Minibinder substitutions against bacterial dihydrofolate reductase

The target is bacterial dihydrofolate reductase: MNVRIALIAAVAENQVIGADQSIPWRIPSDFAWFKAQTMGKPMVMGRKQFETFPRPLPGRPHIVVTRQRDYAPDGVSVVHSLEEGLALGRELAATAGVDEVMVIGGGDIYAQAMAHADRLYISHIAAAPEGDVCFPPIDGHVWTIVGEPDVVASPADSAAYTIKIYERVRAAAH

Starting minibinder: SEIDEITKKIREKIREYVKKGEKKEALSVAMDFMFNVDEFTAEQQLAVFDVMDEVGLNYYNFR

The predicted pose of the binder on its target:
Amino acid sequence: MNVRIALIAAVAENQVIGADQSIPWRIPSDFAWFKAQTMGKPMVMGRKQFETFPRPLPGRPHIVVTRQRDYAPDGVSVVHSLEEGLALGRELAATAGVDEVMVIGGGDIYAQAMAHADRLYISHIAAAPEGDVCFPPIDGHVWTIVGEPDVVASPADSAAYTIKIYERVRAAAH
Amino acid sequence: SEIDEITKKIREKIREYVKKGEKKEALSVAMDFMFNVDEFTAEQQLAVFDVMDEVGLNYYNFR
Repeated sequence: MNVRIALIAAVAENQVIGADQSIPWRIPSDFAWFKAQTMGKPMVMGRKQFETFPRPLPGRPHIVVTRQRDYAPDGVSVVHSLEEGLALGRELAATAGVDEVMVIGGGDIYAQAMAHADRLYISHIAAAPEGDVCFPPIDGHVWTIVGEPDVVASPADSAAYTIKIYERVRAAAH
Repeated sequence: SEIDEITKKIREKIREYVKKGEKKEALSVAMDFMFNVDEFTAEQQLAVFDVMDEVGLNYYNFR
């Protein structure tokens, strides 16, 4: 089975995806989208991203990338390079009969994974907060928009957003 | 009433855990709520968010 590598992220207008102690948005409808897109699929993430969860998210295998050799939290797979995580993710996806591995962050993991990715699921947040973690540039010569799903906004969303699905422009050569 | 019993219990648990100094447990309640957020109305969501703001509970970097 051919398994895609996909990045999924919420990205502000100034490219911020996170801040040290302060994320200036709370968007329940985007979190519902994230849940829907990741459910049942392997998720690859950095240790810092994983540690923002009080426990593994239900229904999705967790693959945590870290250089820490003794890191072994319950309920996740630990790997020591992004490439190792993507290989395990493809194996788990194939076994489960799903066609994607979802890379969910943080910033260092997104930066490394861009070269491997086939697809980007980007929630473009109408905000420009201060923050020190950014999503890599989405080069329009490399990436083309293939979908713009309708947003099911909620009155509880603290910011407006749009969703764009990008695919890598494929060269004729392999 | 304006807020259902489930939402009231979630808000009470968050306040109680924070008051006890058990922030990890409060965060776990907030995260369970967020995992199921699509099962709640906007009014219920705002009611839970209001308590999270009241007690200074944040889930930063969690979408």

All structures and outcomes here are computed, from predicted complexes assessed at their interface, and none is measured.

1. The starting design, the first reference, receives p.Asp32Glu + p.Phe49Trp + p.Leu57Gln. Asp32 in helix 2 forms a salt bridge with target Arg55, Phe49 in helix 3 rests on target Arg26 and Pro28, and loop residue Leu57 grazes Arg26. The result is a predicted loss. Glu32 keeps the bridge and Gln57 hydrogen-bonds to target Ser22, but Trp49 and binder Gln45 both lose Pro28. The larger ring may fit poorly there, though no substitution is tested separately.

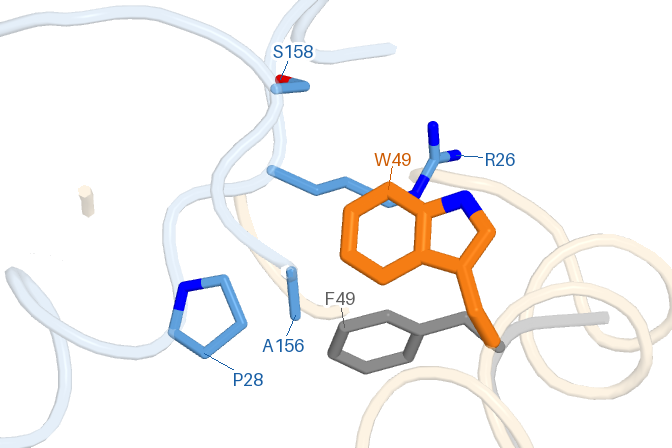
Binder p.Phe49Trp, with the old side chain gray, the new one orange, and target Arg26, Pro28 and Ala156 blue. Throughout, dashed lines are the polar contacts of just the one model drawn; the discussion ignores those that don't recur across predictions.

2. This step makes p.Phe35Asp + p.Ala42Val + p.Gln45Ser. Phe35 in helix 2 touches target Pro58 and makes a backbone hydrogen bond with target Lys35. In helix 3, Ala42 meets target Pro155, and Gln45 meets target Pro28 and Ala156. The variant is expected to be a weaker binder. Val42 retains its contact, but Asp35 keeps only the backbone bond and Ser45 just brushes Ala156. The shorter side chains probably cannot reach their partners.

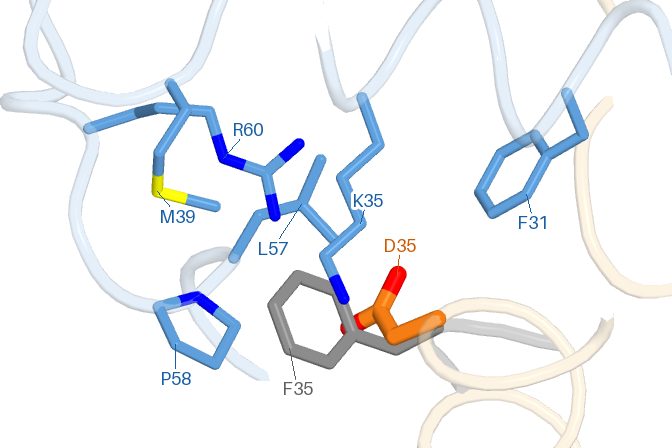
Binder p.Phe35Asp beside target Lys35, Pro58 and Arg60.

3. The substitution p.Asn58Lys alters a residue in the binder's terminal loop that has no stable target contact. Predicted binding is essentially unchanged, and the reference stays. Lys58 finds no lasting partner either, which may explain the indifference, although binder Tyr60 picks up target Thr52.

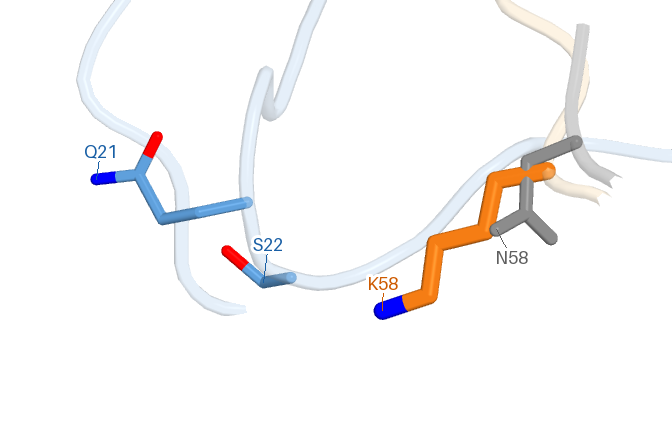
Binder p.Asn58Lys near target Gln21 and Ser22.

4. In helix 2, p.Met31Gln replaces a methionine lying against target Pro54. This brings a predicted gain and becomes the reference. Gln31 keeps Pro54, adds target Leu57 and hydrogen-bonds to the backbone of target Arg55. An amide of similar length probably suits this loop because it can both pack and satisfy an exposed backbone group. The gain comes despite binder Asp38 losing its salt bridge to target Lys35.

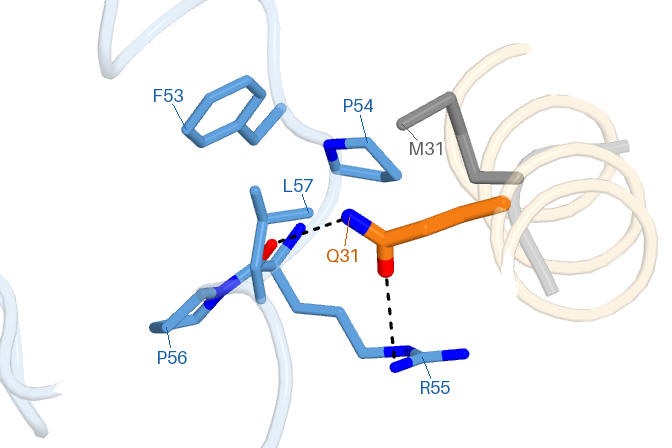
Binder p.Met31Gln with target Pro54, Arg55 and Leu57.

5. Next comes p.Met34Leu + p.Leu57Gln + p.Phe62Arg. Met34 in helix 2 contacts target Phe31, while in the loop Leu57 grazes target Arg26 and Phe62 lies against target Phe34 and Phe53. A large loss is predicted. Leu34 keeps Phe31, Gln57 has no stable partner, and Arg62 sits at target Thr52, with binder Tyr60 and Arg63 also losing contacts. A charge beside the aromatic patch may displace the loop, but the three effects cannot be separated.

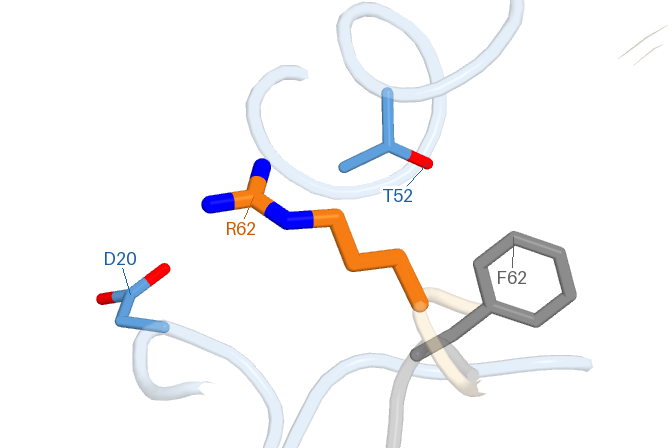
Binder p.Phe62Arg near target Asp20 and Thr52, with the old binder overlaid on the new pose.

6. In p.Lys24Phe + p.Leu27Ile + p.Arg63Phe, the first two substitutions affect helix 2 residues touching target Pro54. The terminal Arg63 contacts target Ala9, Ala10 and Phe34 and pairs with target Asp30. This design is expected to be a weaker binder. Both helix positions still meet Pro54, while Phe63 settles among target Ile23, Phe31 and Phe34. Those hydrophobic contacts may be a poor exchange for a flexible, positively charged side chain, though the other substitutions could contribute.

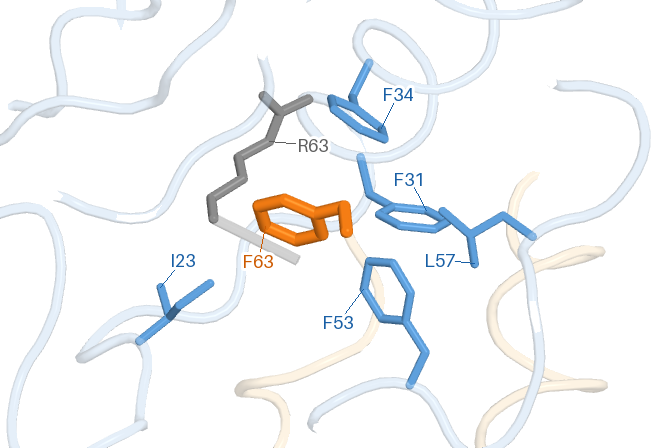
Binder p.Arg63Phe among target Ile23, Phe31 and Phe34, with the old binder overlaid on the new pose.

7. The set p.Ala42Ile + p.Phe49Met + p.Tyr60Thr changes Ala42 at target Pro155, Phe49 at target Arg26 and Pro28, and loop residue Tyr60 at target Ile23. The predicted loss is large. All three replacements keep those partners, and Met49 adds a backbone hydrogen bond with Arg26. Binder Gln45 loses Pro28, but the contacts do not account for so large an effect.

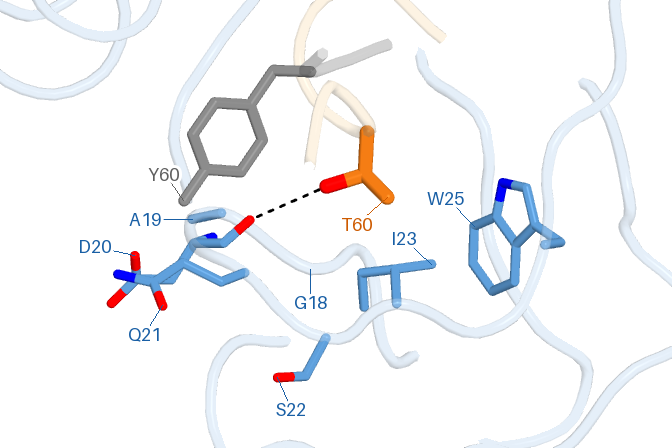
Binder p.Tyr60Thr beside target Ser22, Ile23 and Trp25.

8. On its own, p.Arg63Leu replaces the arginine that reaches target Ala9, Ala10, Asp30 and Phe34. A weaker binder is expected. Leu63 retains only Ala10, and the salt bridge is gone. This pocket appears to prefer a long, positively charged side chain to a shorter hydrophobic one.

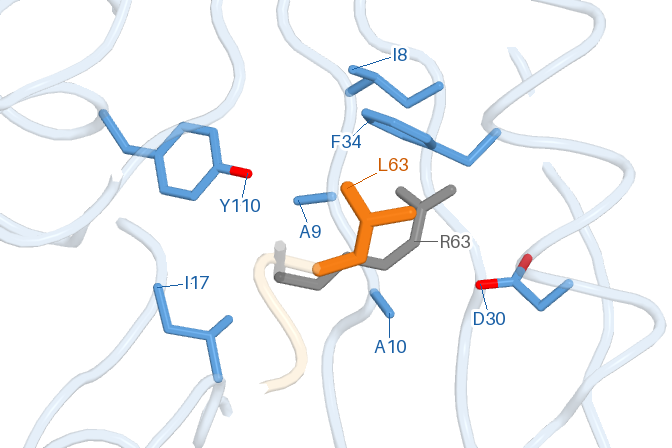
Binder p.Arg63Leu with target Ala10, Asp30 and Phe34.

9. This step combines p.Val37Phe + p.Gln45Val + p.Asp53Trp. Val37 in helix 2 touches target Pro28, Gln45 touches target Pro28 and Ala156, and Asp53 in helix 3 pairs with target Arg26. The outcome is a large predicted loss. The variant cannot be placed reliably on the target, so its contacts are unknown. Crowding at Pro28 and removal of the salt bridge are plausible causes.

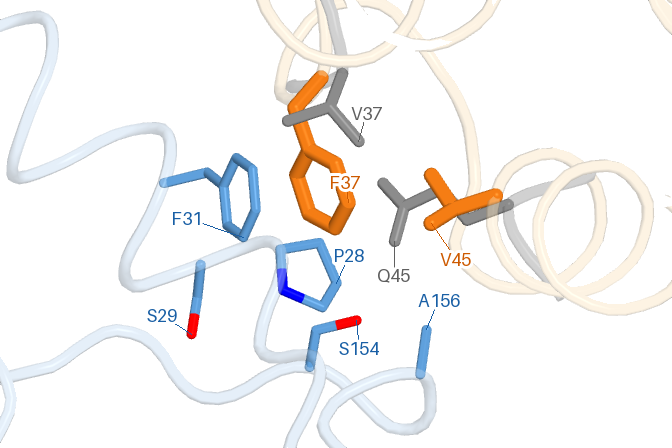
Binder p.Val37Phe + p.Gln45Val near target Pro28, Phe31 and Ala156, with the variant overlaid on the earlier pose.

10. The substitutions here are p.Phe35Glu + p.Met52Glu + p.Arg63Lys. Phe35 lies against target Lys35, Met39 and Pro58, Met52 in helix 3 grazes target Arg26, and Arg63 bridges to target Asp30. The variant is expected to be a stronger binder, and all three substitutions join Gln31 in the reference. Glu35 keeps the backbone bond with Lys35, touches target Leu57 and Pro58, and forms a salt bridge with target Arg60, which the shorter aspartate of step 2 does not make. Glu52 remains peripheral. Lys63 leaves Asp30 for contact with target Ile17 and a backbone hydrogen bond with target Tyr110, and binder Gln45 gains a hydrogen bond to target Ser154. The new charge pair may help, but this step alone cannot assign credit.

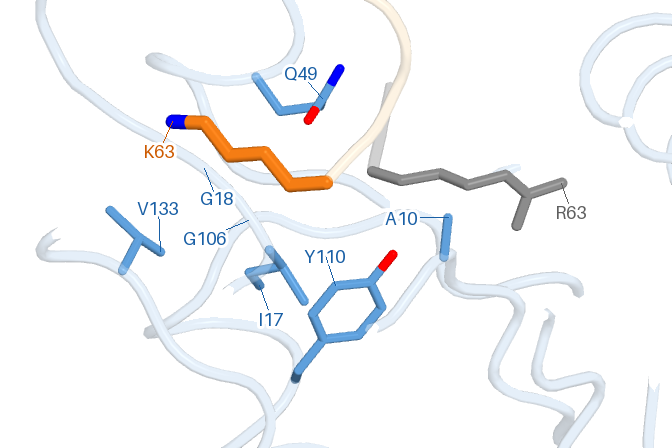
Binder p.Arg63Lys with target Ala10, Ile17 and Tyr110.

11. With p.Phe62Pro, the loop exchanges the ring that rests on target Phe31, Phe34 and Phe53 for proline. There is no clear predicted gain or loss, so the reference keeps Phe62. Pro62 only skims target Gln49, and binder Gln45 loses its bond to target Ser154. The contacts do not explain this tolerance, and the aromatic packing may matter less than it appears to.

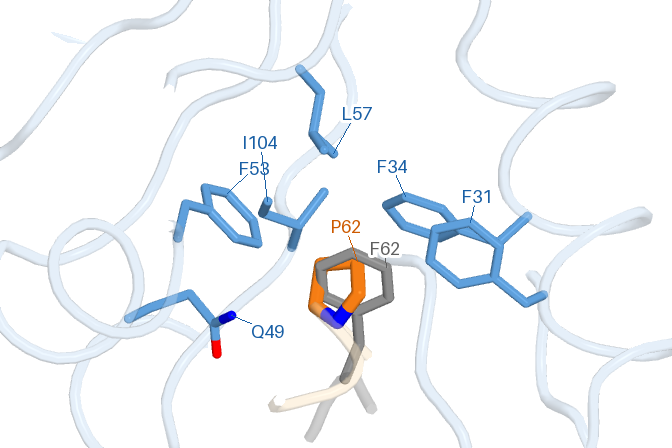
Binder p.Phe62Pro among target Phe31, Phe34, Gln49 and Phe53.

12. The combination p.Ser28Glu + p.Gln45Glu + p.Phe62Trp affects Ser28 of helix 2 at target Pro54, Gln45 at target Pro28, Ser154 and Ala156, and Phe62 in the target's aromatic patch. A much weaker binder is expected. No dependable bound arrangement emerges. The added negative charges or the bulkier ring could be responsible, but there are no contacts to decide between them.

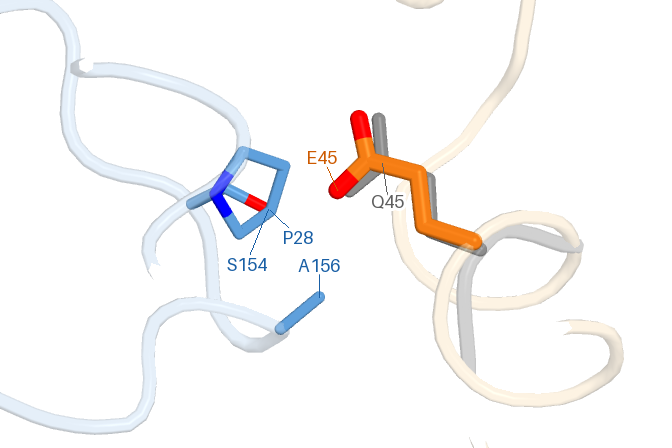
Binder p.Gln45Glu near target Pro28, Ser154 and Ala156, with the variant overlaid on the earlier pose.

13. In p.Ser28Tyr + p.Asn58Arg + p.Tyr60His, the original serine touches target Pro54 and both loop residues touch target Ile23. Predicted binding stays about level, and the reference is retained. Tyr28 covers target Pro54 and Arg55, while His60 shifts to target Ser22 and Arg58 brushes it. These positions may be tolerant, or small gains and losses may cancel.

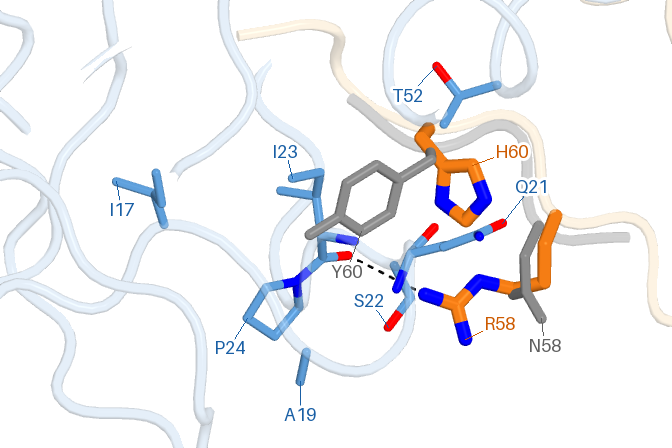
Binder p.Asn58Arg + p.Tyr60His beside target Gln21, Ser22 and Ile23.

14. This step applies p.Leu27Ile + p.Gln45Met + p.Asn58Trp. Leu27 contacts target Pro54, Gln45 hydrogen-bonds to target Ser154, and Asn58 contacts target Ile23. It gives a large predicted loss. Ile27 keeps Pro54, Met45 meets target Pro28 and Ala156 without the hydrogen bond, and Trp58 makes only glancing contacts. Binder Lys24 and Tyr59 also leave Pro54. Losing the amide at 45 may contribute, though it is not isolated.

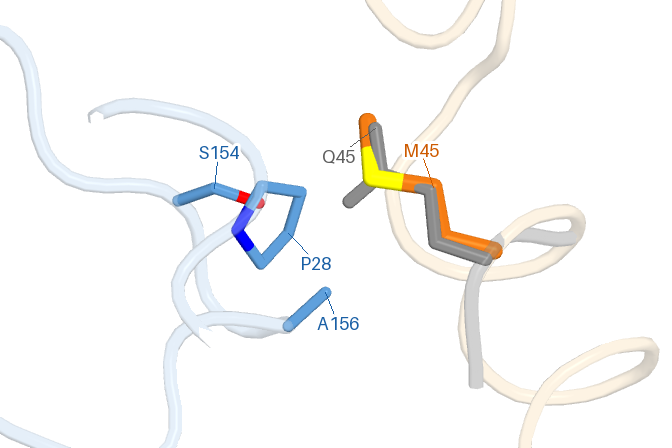
Binder p.Gln45Met with target Pro28, Ser154 and Ala156.

15. The single substitution p.Gln31Tyr replaces the glutamine that touches target Pro54 and Leu57 and bonds to the backbone of target Arg55. The design is expected to be a far weaker binder. Tyr31 bonds to the backbone of target Thr52 and lies on target Phe53 and Pro54, while binder Lys24 and Tyr59 lose Pro54. The ring is probably too large and rigid to reproduce glutamine's fit.

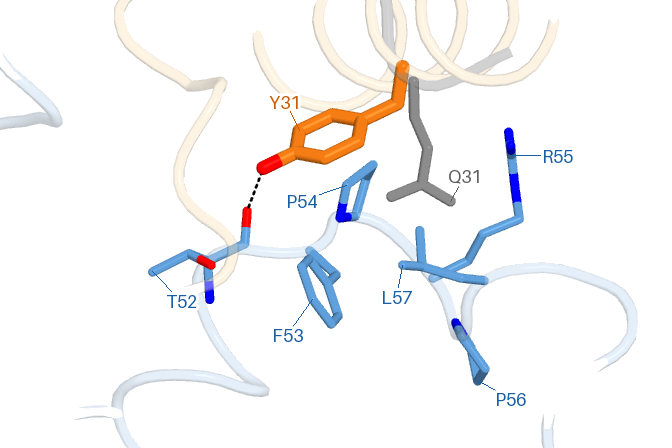
Binder p.Gln31Tyr along target Thr52, Pro54, Arg55 and Leu57.

16. The reversion p.Glu35Phe replaces the glutamate paired with target Arg60. A large predicted loss follows. Phe35 returns to target Lys35, Met39 and Pro58, and binder Asp38 regains its bridge to Lys35, but the Arg60 pairing disappears and binder Lys24 and Tyr59 leave target Pro54. This isolates Glu35 as important in the reference, probably through its salt bridge.

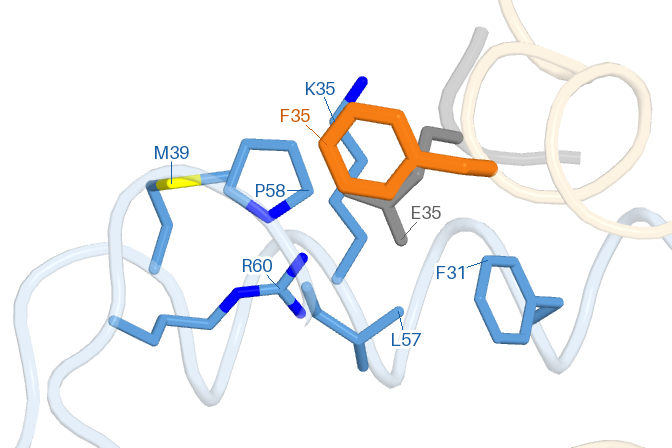
Binder p.Glu35Phe with target Lys35, Met39, Pro58 and Arg60.

17. The set p.Ser28Pro + p.Glu35Phe + p.Ala42Gly changes residues that contact target Pro54, Arg60 and Pro155, respectively. The expectation is a much weaker binder. Binder Pro28 keeps Pro54, Phe35 lacks the salt bridge, and Gly42 scarcely reaches the target. Step 16 suggests that losing Glu35 could suffice, although proline and glycine may also destabilize their helices.

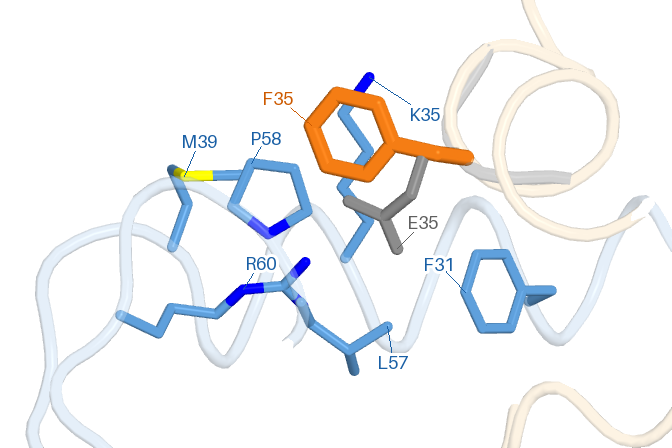
Binder p.Glu35Phe, within the triple substitution, near target Lys35, Pro58 and Arg60.

The best design is that of step 10, which carries p.Met31Gln + p.Phe35Glu + p.Met52Glu + p.Arg63Lys. Its interface is predicted with confidence, and it is expected to be a much stronger binder than the start.

Final sequence: SEIDEITKKIREKIREYVKKGEKKEALSVAQDFMENVDEFTAEQQLAVFDVEDEVGLNYYNFK

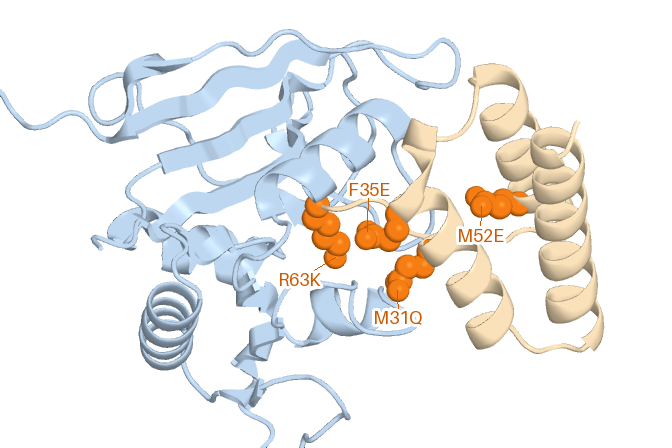
The final complex, with the target pale blue, the binder pale orange and side chains that differ from the start as orange spheres.

The predictions most clearly favor two polar side chains of suitable reach on binder helix 2. Glutamine at 31 bonds to the backbone of target Arg55 and outperforms methionine and tyrosine. Glutamate at 35 reaches target Arg60 and outperforms phenylalanine. At binder position 63 they favor a long, basic residue over a hydrophobic one, although neither lysine's advantage over arginine nor any benefit of Glu52 is established separately.

The favored design also keeps binder Met34, Val37, Ala42 and Phe49 as hydrophobic cover for target Phe31, Pro28 and Pro155, with binder Gln45 bonded to target Ser154 and binder Asp32 and Asp53 paired with target Arg55 and Arg26. Every variant altering these binder positions shows a predicted loss, but always alongside other substitutions, so preserving them is a cautious default. Binder position 58 tolerates lysine and 62 tolerates proline, with no predicted benefit. Above all, the predictions argue against aromatic rings at binder positions 31 and 35, and against trading the terminal basic side chain for hydrophobic packing.